# A nanobody against a Campylobacter Mop domain protein

The surface covered by this nanobody was built mostly from β-strands, with loops around them and nonpolar side chains lying among charged ones. It belonged to a Mop domain-containing protein from Campylobacter.

Target sequence: MNRILAKVVKIQENGALHKVNFSSQIGNLSLVSLDLNLKIDQEVTLGFKSSAVAIGRLNDDMLSYSNQIKVKIRSIEKGQILTKVVASVNQEFITSIITTDSANRLNLKVEENAVFLIKATDVFVVSYD

Starting nanobody: QVQLQESGGGLVQPGSSLRLSCAASGFDFDKYEMHWVRQAPGKGPEWVSSIIPKLGLSNYATSVKGRFSISRDNPSKTLYLQMNSLRPEDSAVYYCARDSEFEDDVNPFDFPYRGQGTQVTVSS

A model of the two together, with the target as the first chain:
């Protein structure tokens, strides 16, 4: 489970549906959710599952993922079925869990640059009372 | 059976420092991401910081970044939180938590693998 501090920079509403854009230390992020009560400049903790983080190569941005984060791979822990990949951006870290077959196909290397991909619908607000 | 025991809390004045410790047992500490979470009276849990098992990479909440430092000692199976420049707003029960891995990744608002907590009170 990833937790990233972010600040609200834009809000779009259509009924109960909200699309929110954020600034963060890992770059610009966005989410789509129902029934949010956020304000511009509000600081929140965003969450997204490690299993919801896909991995792409640099220069492959023609994808429907709204969150495309350039990262440096710091560790790769390969299991028989699943592989845990930890990457960094500006002293913060993000974890992705993918299949080991996908990790092998991507030929991931520690210290390599990559893109972590998260759909806007897979991001949520963690902070509340 | 995951066991986590927090210690090092107390009553201190604003601007003081404290170092919290968490003794871990019943799991392979070296494999798991670890967290600090705090809860003030009448409020929900607040995530404070996380640290990965190796490399020492850490994430912090804005309210503590630059003042708090998370660390771990894998040989002694101990997690630490160095808290500097303490403020009254830092007053809470502080919990040490183990990451839930895949099976618990679906519950972002719950830290089921946590200790009993240690009280930190910052007042003049």
């Amino acid at each position: 489970m990833n937790r990233i501090l972010a600040k609200v920079v834009k809000i779009q509403e259509n009924g109960a549906l909200h699309k929110v854009n954020f600034s963060s230390q890992i770059g610009n992020l966005s989410l789509v959710s129902l029934d949010l009560n956020l304000k511009i400049d509000q600081e929140v903790t965003l969450g997204f599952k490690s299993s919801a983080v896909a991995i792409g190569r640099l220069n492959d941005d023609m994808l429907s993922y709204s969150n495309q984060i350039k990262v440096k791979i710091r560790s790769i822990e390969k299991g028989q079925i699943l592989t845990k990949v930890v990457a960094s951006v500006n002293q913060e870290f993000i974890t992705s869990i993918i299949t080991t077959d996908s990790a092998n196909r991507l030929n991931l290397k520690v210290e390599e640059n990559a893109v972590f991909l998260i759909k806007a619908t897979d991001v949520f607000v963690v902070s509340y009372d | 059976q995951v066991q986590l025991q927090e210690s090092g809390g107390g009553l201190v004045q604003p601007g003081s420092s404290l170092r919290l410790s968490c003794a871990a047992s019943g799991f392979d500490f070296d494999k798991y991401e670890m967290h600090w979470v705090r809860q003030a009276p009448g409020k929900g849990p607040e995530w404070v910081s996380s640290i990965i098992p190796k490399l020492g990479l850490s994430n912090y909440a804005t309210s503590v970044k630059g003042r708090f430092s998370i660390s771990r000692d894998n040989p002694s199976k101990t997690l630490y939180l160095q808290m500097n420049s303490l403020r009254p707003e830092d007053s809470a029960v502080y919990y040490c938590a183990r990451d839930s891995e895949f099976e618990d990744d679906v519950n972002p608002f719950d830290f089921p693998y946590r200790g009993q907590g240690t009280q930190v009170t910052v007042s003049s």

Residues are numbered sequentially along each chain, without an antibody numbering scheme. Every structure, and every gain or loss in binding, was a computational estimate rather than a measurement. Each mutant was made from, and compared with, the current lead, initially the starting nanobody.

## 1. S50K and V106A

With S50K in CDR2 and V106A in CDR3, predicted affinity decreased sharply. Binder S50 had only grazed target F93, as V106 had target K49, yet the mutant could not be placed reliably. Those light contacts did not explain the loss, and the start remained the lead.

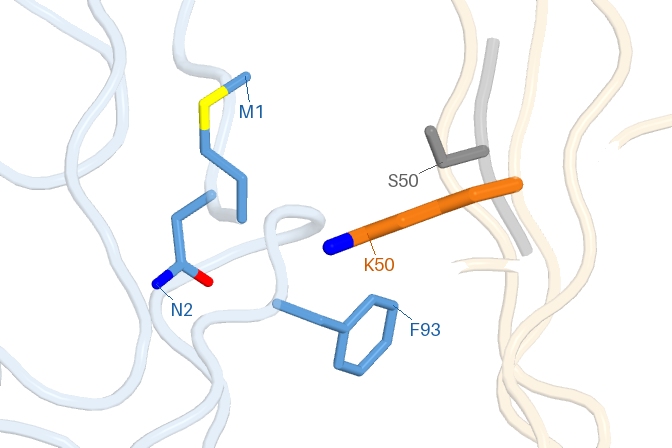
S50K near target M1, N2 and F93, with the old side chain gray, the new one orange and target residues blue. Only one of the repeated predictions is pictured each time, with dashes for its possible hydrogen bonds; the text follows the consensus of the predictions, so the two can differ.

## 2. S58T and F109L

The pair S58T and F109L was predicted to impair binding severely. In CDR2, S58 had brushed target Q91, E92 and F93, while F109 in CDR3 had rested against target F124 and V126. No dependable complex emerged. Leucine may have fitted that nonpolar patch less well, though its effect was not isolated.

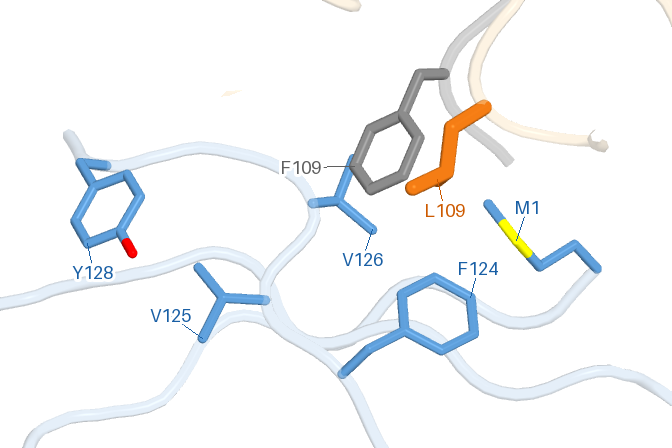
F109L beside target F124, V126 and Y128.

## 3. F109W and F111Y

The CDR3 mutant carrying F109W and F111Y underperformed badly in silico. The phenylalanines had met target F124 and V126, and target R3, respectively; where their replacements sat was uncertain. Both positions stayed aromatic, which suggested that a ring alone was not enough for at least one of them.

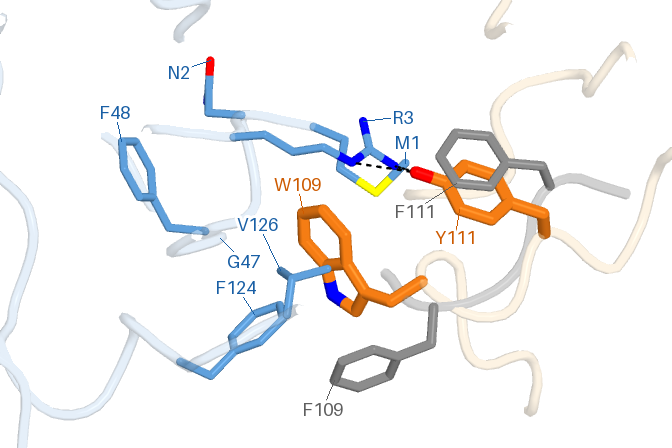
F109W and F111Y with target R3, F124 and V126.

## 4. N59L

On its own, N59L in CDR2 was expected to reduce affinity greatly. The asparagine had lain against target E92 and F93 and hydrogen-bonded to the F93 backbone. Leucine is similar in size but has no polar side-chain group, a likely reason why no convincing binding mode remained.

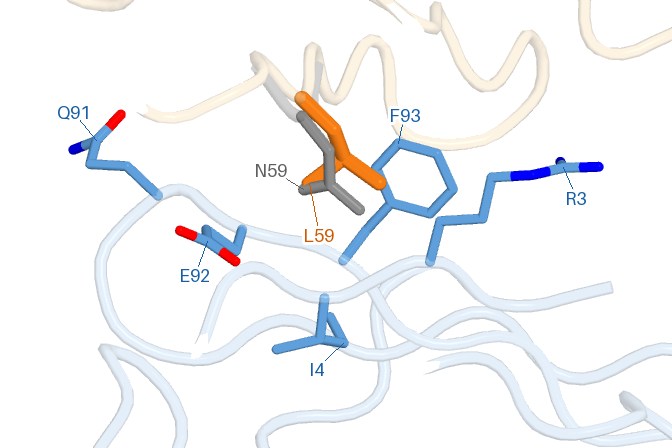
N59L laid onto the earlier design's pose, near target E92 and F93.

## 5. I52M and F109I

Combining I52M in CDR2 with F109I brought a large decrease in predicted affinity. Binder I52 had touched target V86 and F93, and F109 had covered target F124 and V126. The mutant found no reliable orientation. Both replacements were hydrophobic, so shape may have been the difficulty.

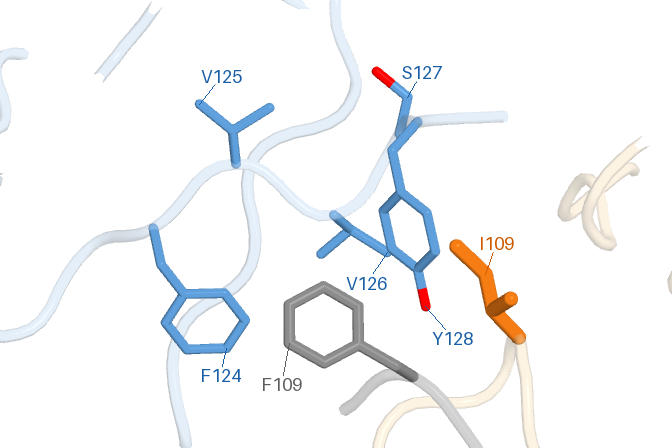
F109I overlaid on the earlier pose, beside target F124 and V126.

## 6. L55G and E101Q

Together, L55G in CDR2 and E101Q in CDR3 were predicted to improve binding. Binder E101 had formed a salt bridge with target K84. Q101 instead hydrogen-bonded to target E77 and used its backbone to bond with K84. A neutral amide plausibly suited this spot, where a carboxylate would be repelled by E77.

Glycine gave up the contact between binder L55 and target R74. Elsewhere, binder L57 gained target Q91, while I52 lost target V86 and F109 lost target F124. Neither change could be credited alone, and both were carried forward in the current lead.

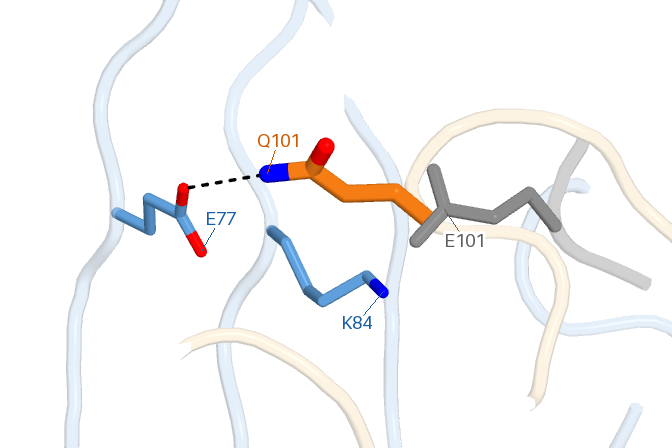
E101Q with target E77 and K84.

## 7. S50F

The CDR2 change S50F was expected to reduce affinity steeply. In the current lead, this serine sat against target F93, but the mutant gave no trustworthy complex. Limited room was a reasonable inference, consistent with the earlier mutant that put lysine here.

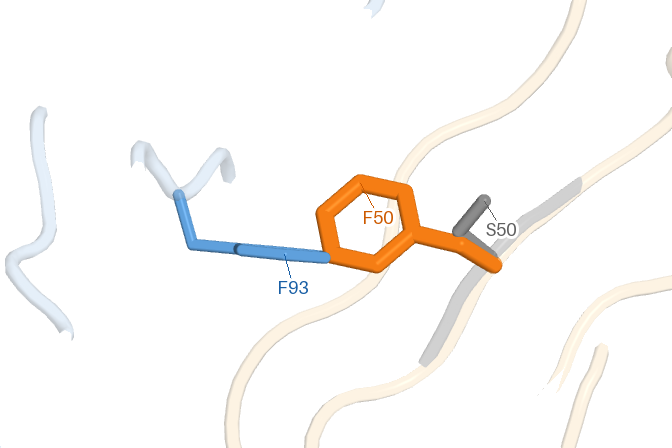
S50F superimposed on the earlier pose, next to target F93.

## 8. K54E and Q101R

With K54E in CDR2 and Q101R in CDR3, the nanobody underperformed by a wide margin in silico. Binder K54 had made no lasting target contact, whereas Q101 had bonded to target E77 and K84. The new contacts were unresolved. Arginine might have been repelled by K84, although the charge reversal at 54 could also have mattered.

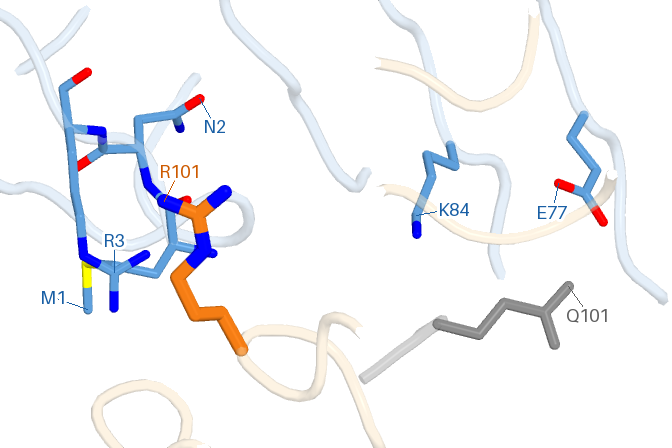
Q101R laid onto the earlier pose, with target E77 and K84.

## 9. D105P

With D105P in CDR3, predicted affinity increased. The aspartate had only skimmed target M1 and K49, whereas proline settled against M1. Further away, binder S58 gained a backbone-to-backbone hydrogen bond with target Q91, the backbone of binder S100 bonded to target K84, and Q101 nestled against target E77.

Proline offers a nonpolar ring and restricts the backbone, so it may have both suited the methionine and steadied the loop. The change joined L55G and E101Q in the current lead.

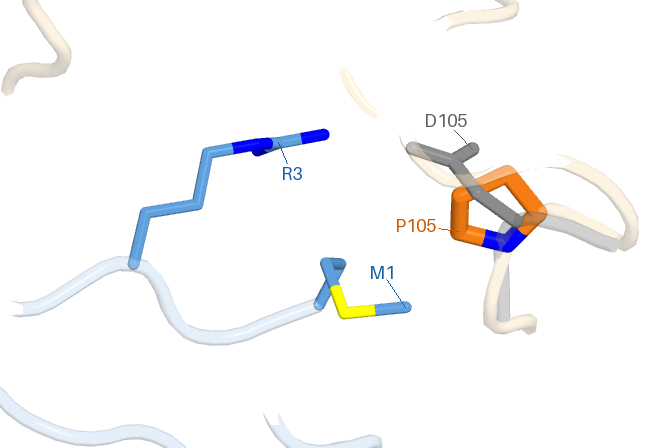
D105P near target M1 and R3.

## 10. H35D and F102T

H35D in CDR1, paired with F102T in CDR3, was predicted to impair binding heavily. Binder H35 had lightly touched target R3, while F102 had spread across target E77, G79, L82, T83 and K84. No credible complex resulted. Threonine was probably too small to cover that surface, though H35D may have contributed.

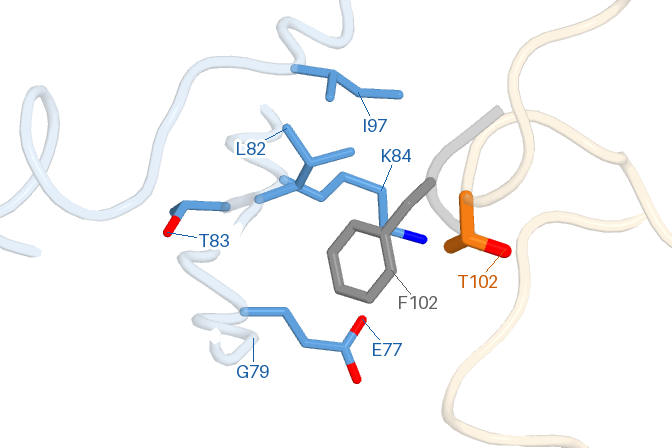
F102T among target E77, G79, L82, T83, K84 and I97.

## 11. S58L and F111L

After S58L and F111L, predicted affinity decreased markedly. The backbone of binder S58 had bonded to that of target Q91, and F111 had leaned on target R3. The mutant's placement was uncertain. Leucine can still make backbone bonds but lacks the flat aromatic face that suits arginine, so F111L offered one possible explanation.

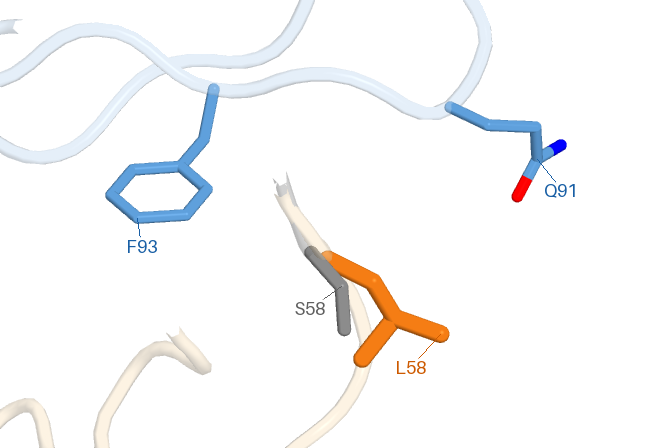
S58L overlaid on the earlier pose, near target Q91 and F93.

## 12. I52R

The single mutant I52R greatly underperformed the current lead in silico. Isoleucine had given target F93 a compact, nonpolar partner. A long, charged arginine probably fitted poorly there, and the nanobody could no longer be positioned with confidence.

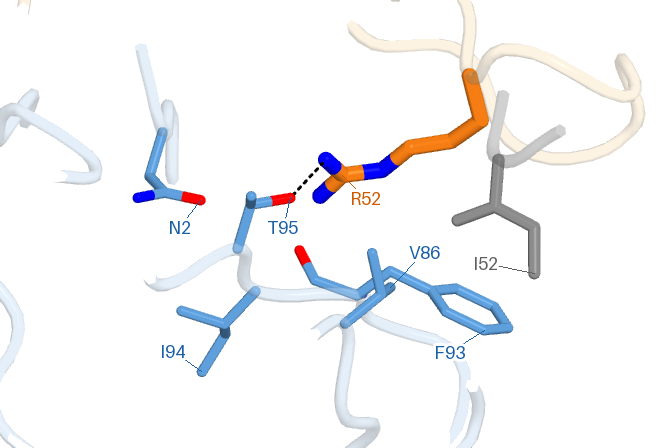
I52R with target V86, F93 and T95.

## 13. I52E

The opposite charge, I52E, was expected to reduce affinity severely as well. No reliable arrangement replaced the isoleucine's contact with target F93. Since both charges fared badly, the likely cost lay in putting either against a hydrophobic surface.

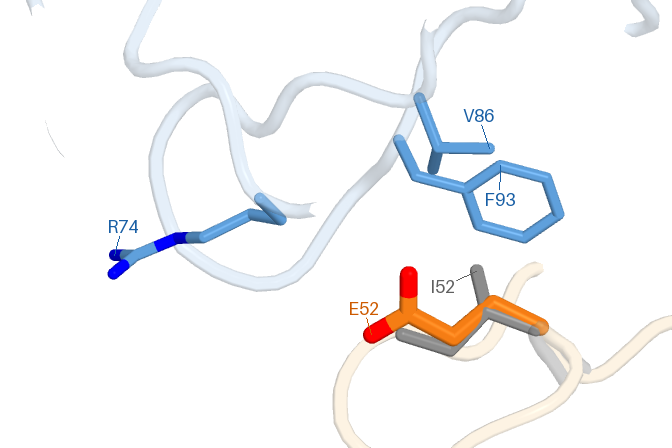
I52E superimposed on the earlier pose, near target R74, V86 and F93.

## 14. I52T and G56T

In CDR2, I52T with G56T was predicted to impair binding substantially. Binder T52 still met target F93, but T56 lost the glycine's faint contact with target Q91, and the backbone bond between binder S58 and Q91 disappeared. Replacing glycine may have distorted the loop, or the more polar T52 may have suited F93 less well.

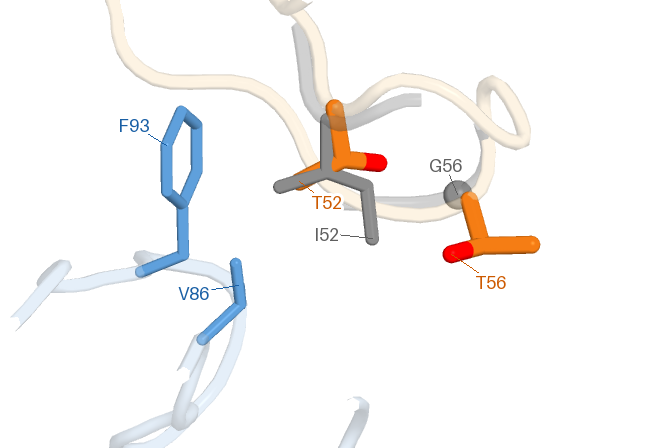
I52T and G56T with target V86 and F93.

## 15. N59P and S100E

N59P in CDR2 and S100E in CDR3 produced a steep decrease in predicted affinity. Binder N59 had bonded to the backbone of target F93, and the S100 backbone to target K84. The mutant had no well-defined binding mode. Proline, like leucine earlier, removed the amide at 59, though the glutamate's share remained unknown.

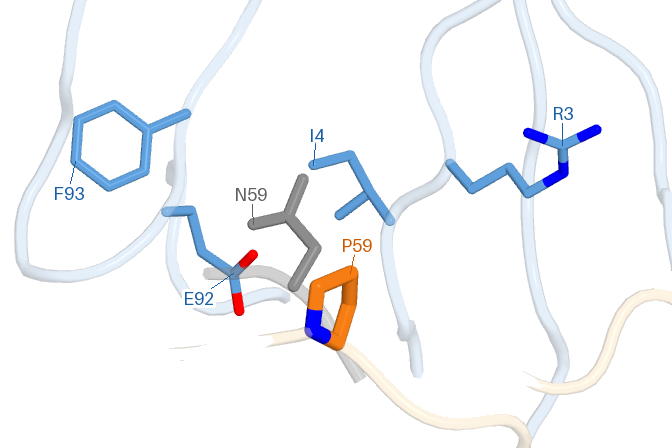
N59P near target R3, I4, E92 and F93.

## 16. L57I and S100F

The mutant with L57I in CDR2 and S100F in CDR3 strongly underperformed in silico. Binder L57 had rested on target S88, Q91 and F93, and the S100 backbone had bonded to target K84. New contacts could not be assigned, so altered branching at 57 and added bulk at 100 both remained possible causes.

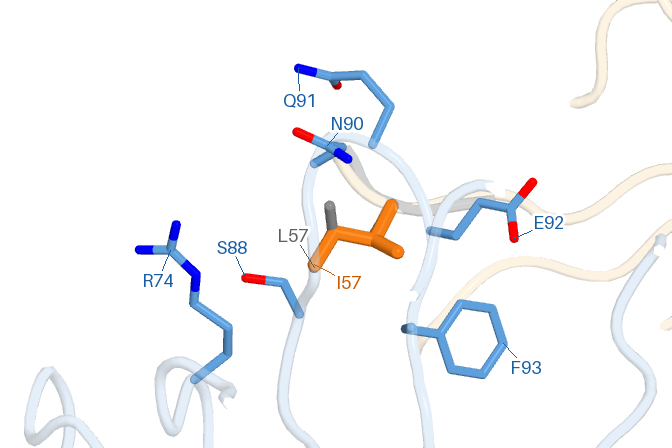
L57I laid onto the earlier pose, beside target S88, Q91 and F93.

## The resulting design and the target's preferences

The best design overall was mutant 9, carrying L55G, E101Q and D105P. It far outperformed the start in silico, and its interface was predicted with moderate confidence.

Final sequence: QVQLQESGGGLVQPGSSLRLSCAASGFDFDKYEMHWVRQAPGKGPEWVSSIIPKGGLSNYATSVKGRFSISRDNPSKTLYLQMNSLRPEDSAVYYCARDSQFEDPVNPFDFPYRGQGTQVTVSS

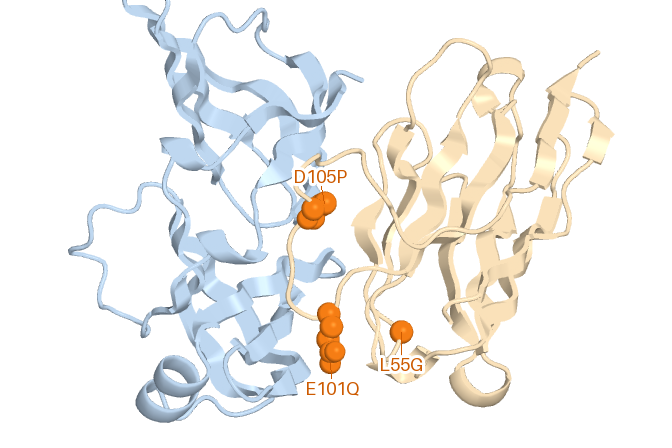
The final complex, with the target pale blue, the binder pale orange and the changes L55G, E101Q and D105P marked by orange spheres.

Around target F93, the predictions favored a closely fitted CDR2: a small residue at 50, nonpolar isoleucine at 52 and a hydrogen-bonding amide at 59. Binder L57 and the backbone of S58 extended that contact to target Q91.

In CDR3, they favored a design with a neutral amide at 101 beside target E77 and K84, and proline at 105 against target M1. Phenylalanines stayed at 102, 109 and 111, although the evidence for each came from paired changes. Untested contacts also supported the model, including binder W47 against target R3 and T45, salt bridges from binder K65 and D99 to target E92 and K84, respectively, and hydrogen bonds from binder D104 to target M1, S50 and S51.

The predictions argued most clearly against bulk at binder position 50, either charge at 52 and loss of the amide at 59, and more tentatively against reshaping the CDR3 phenylalanines.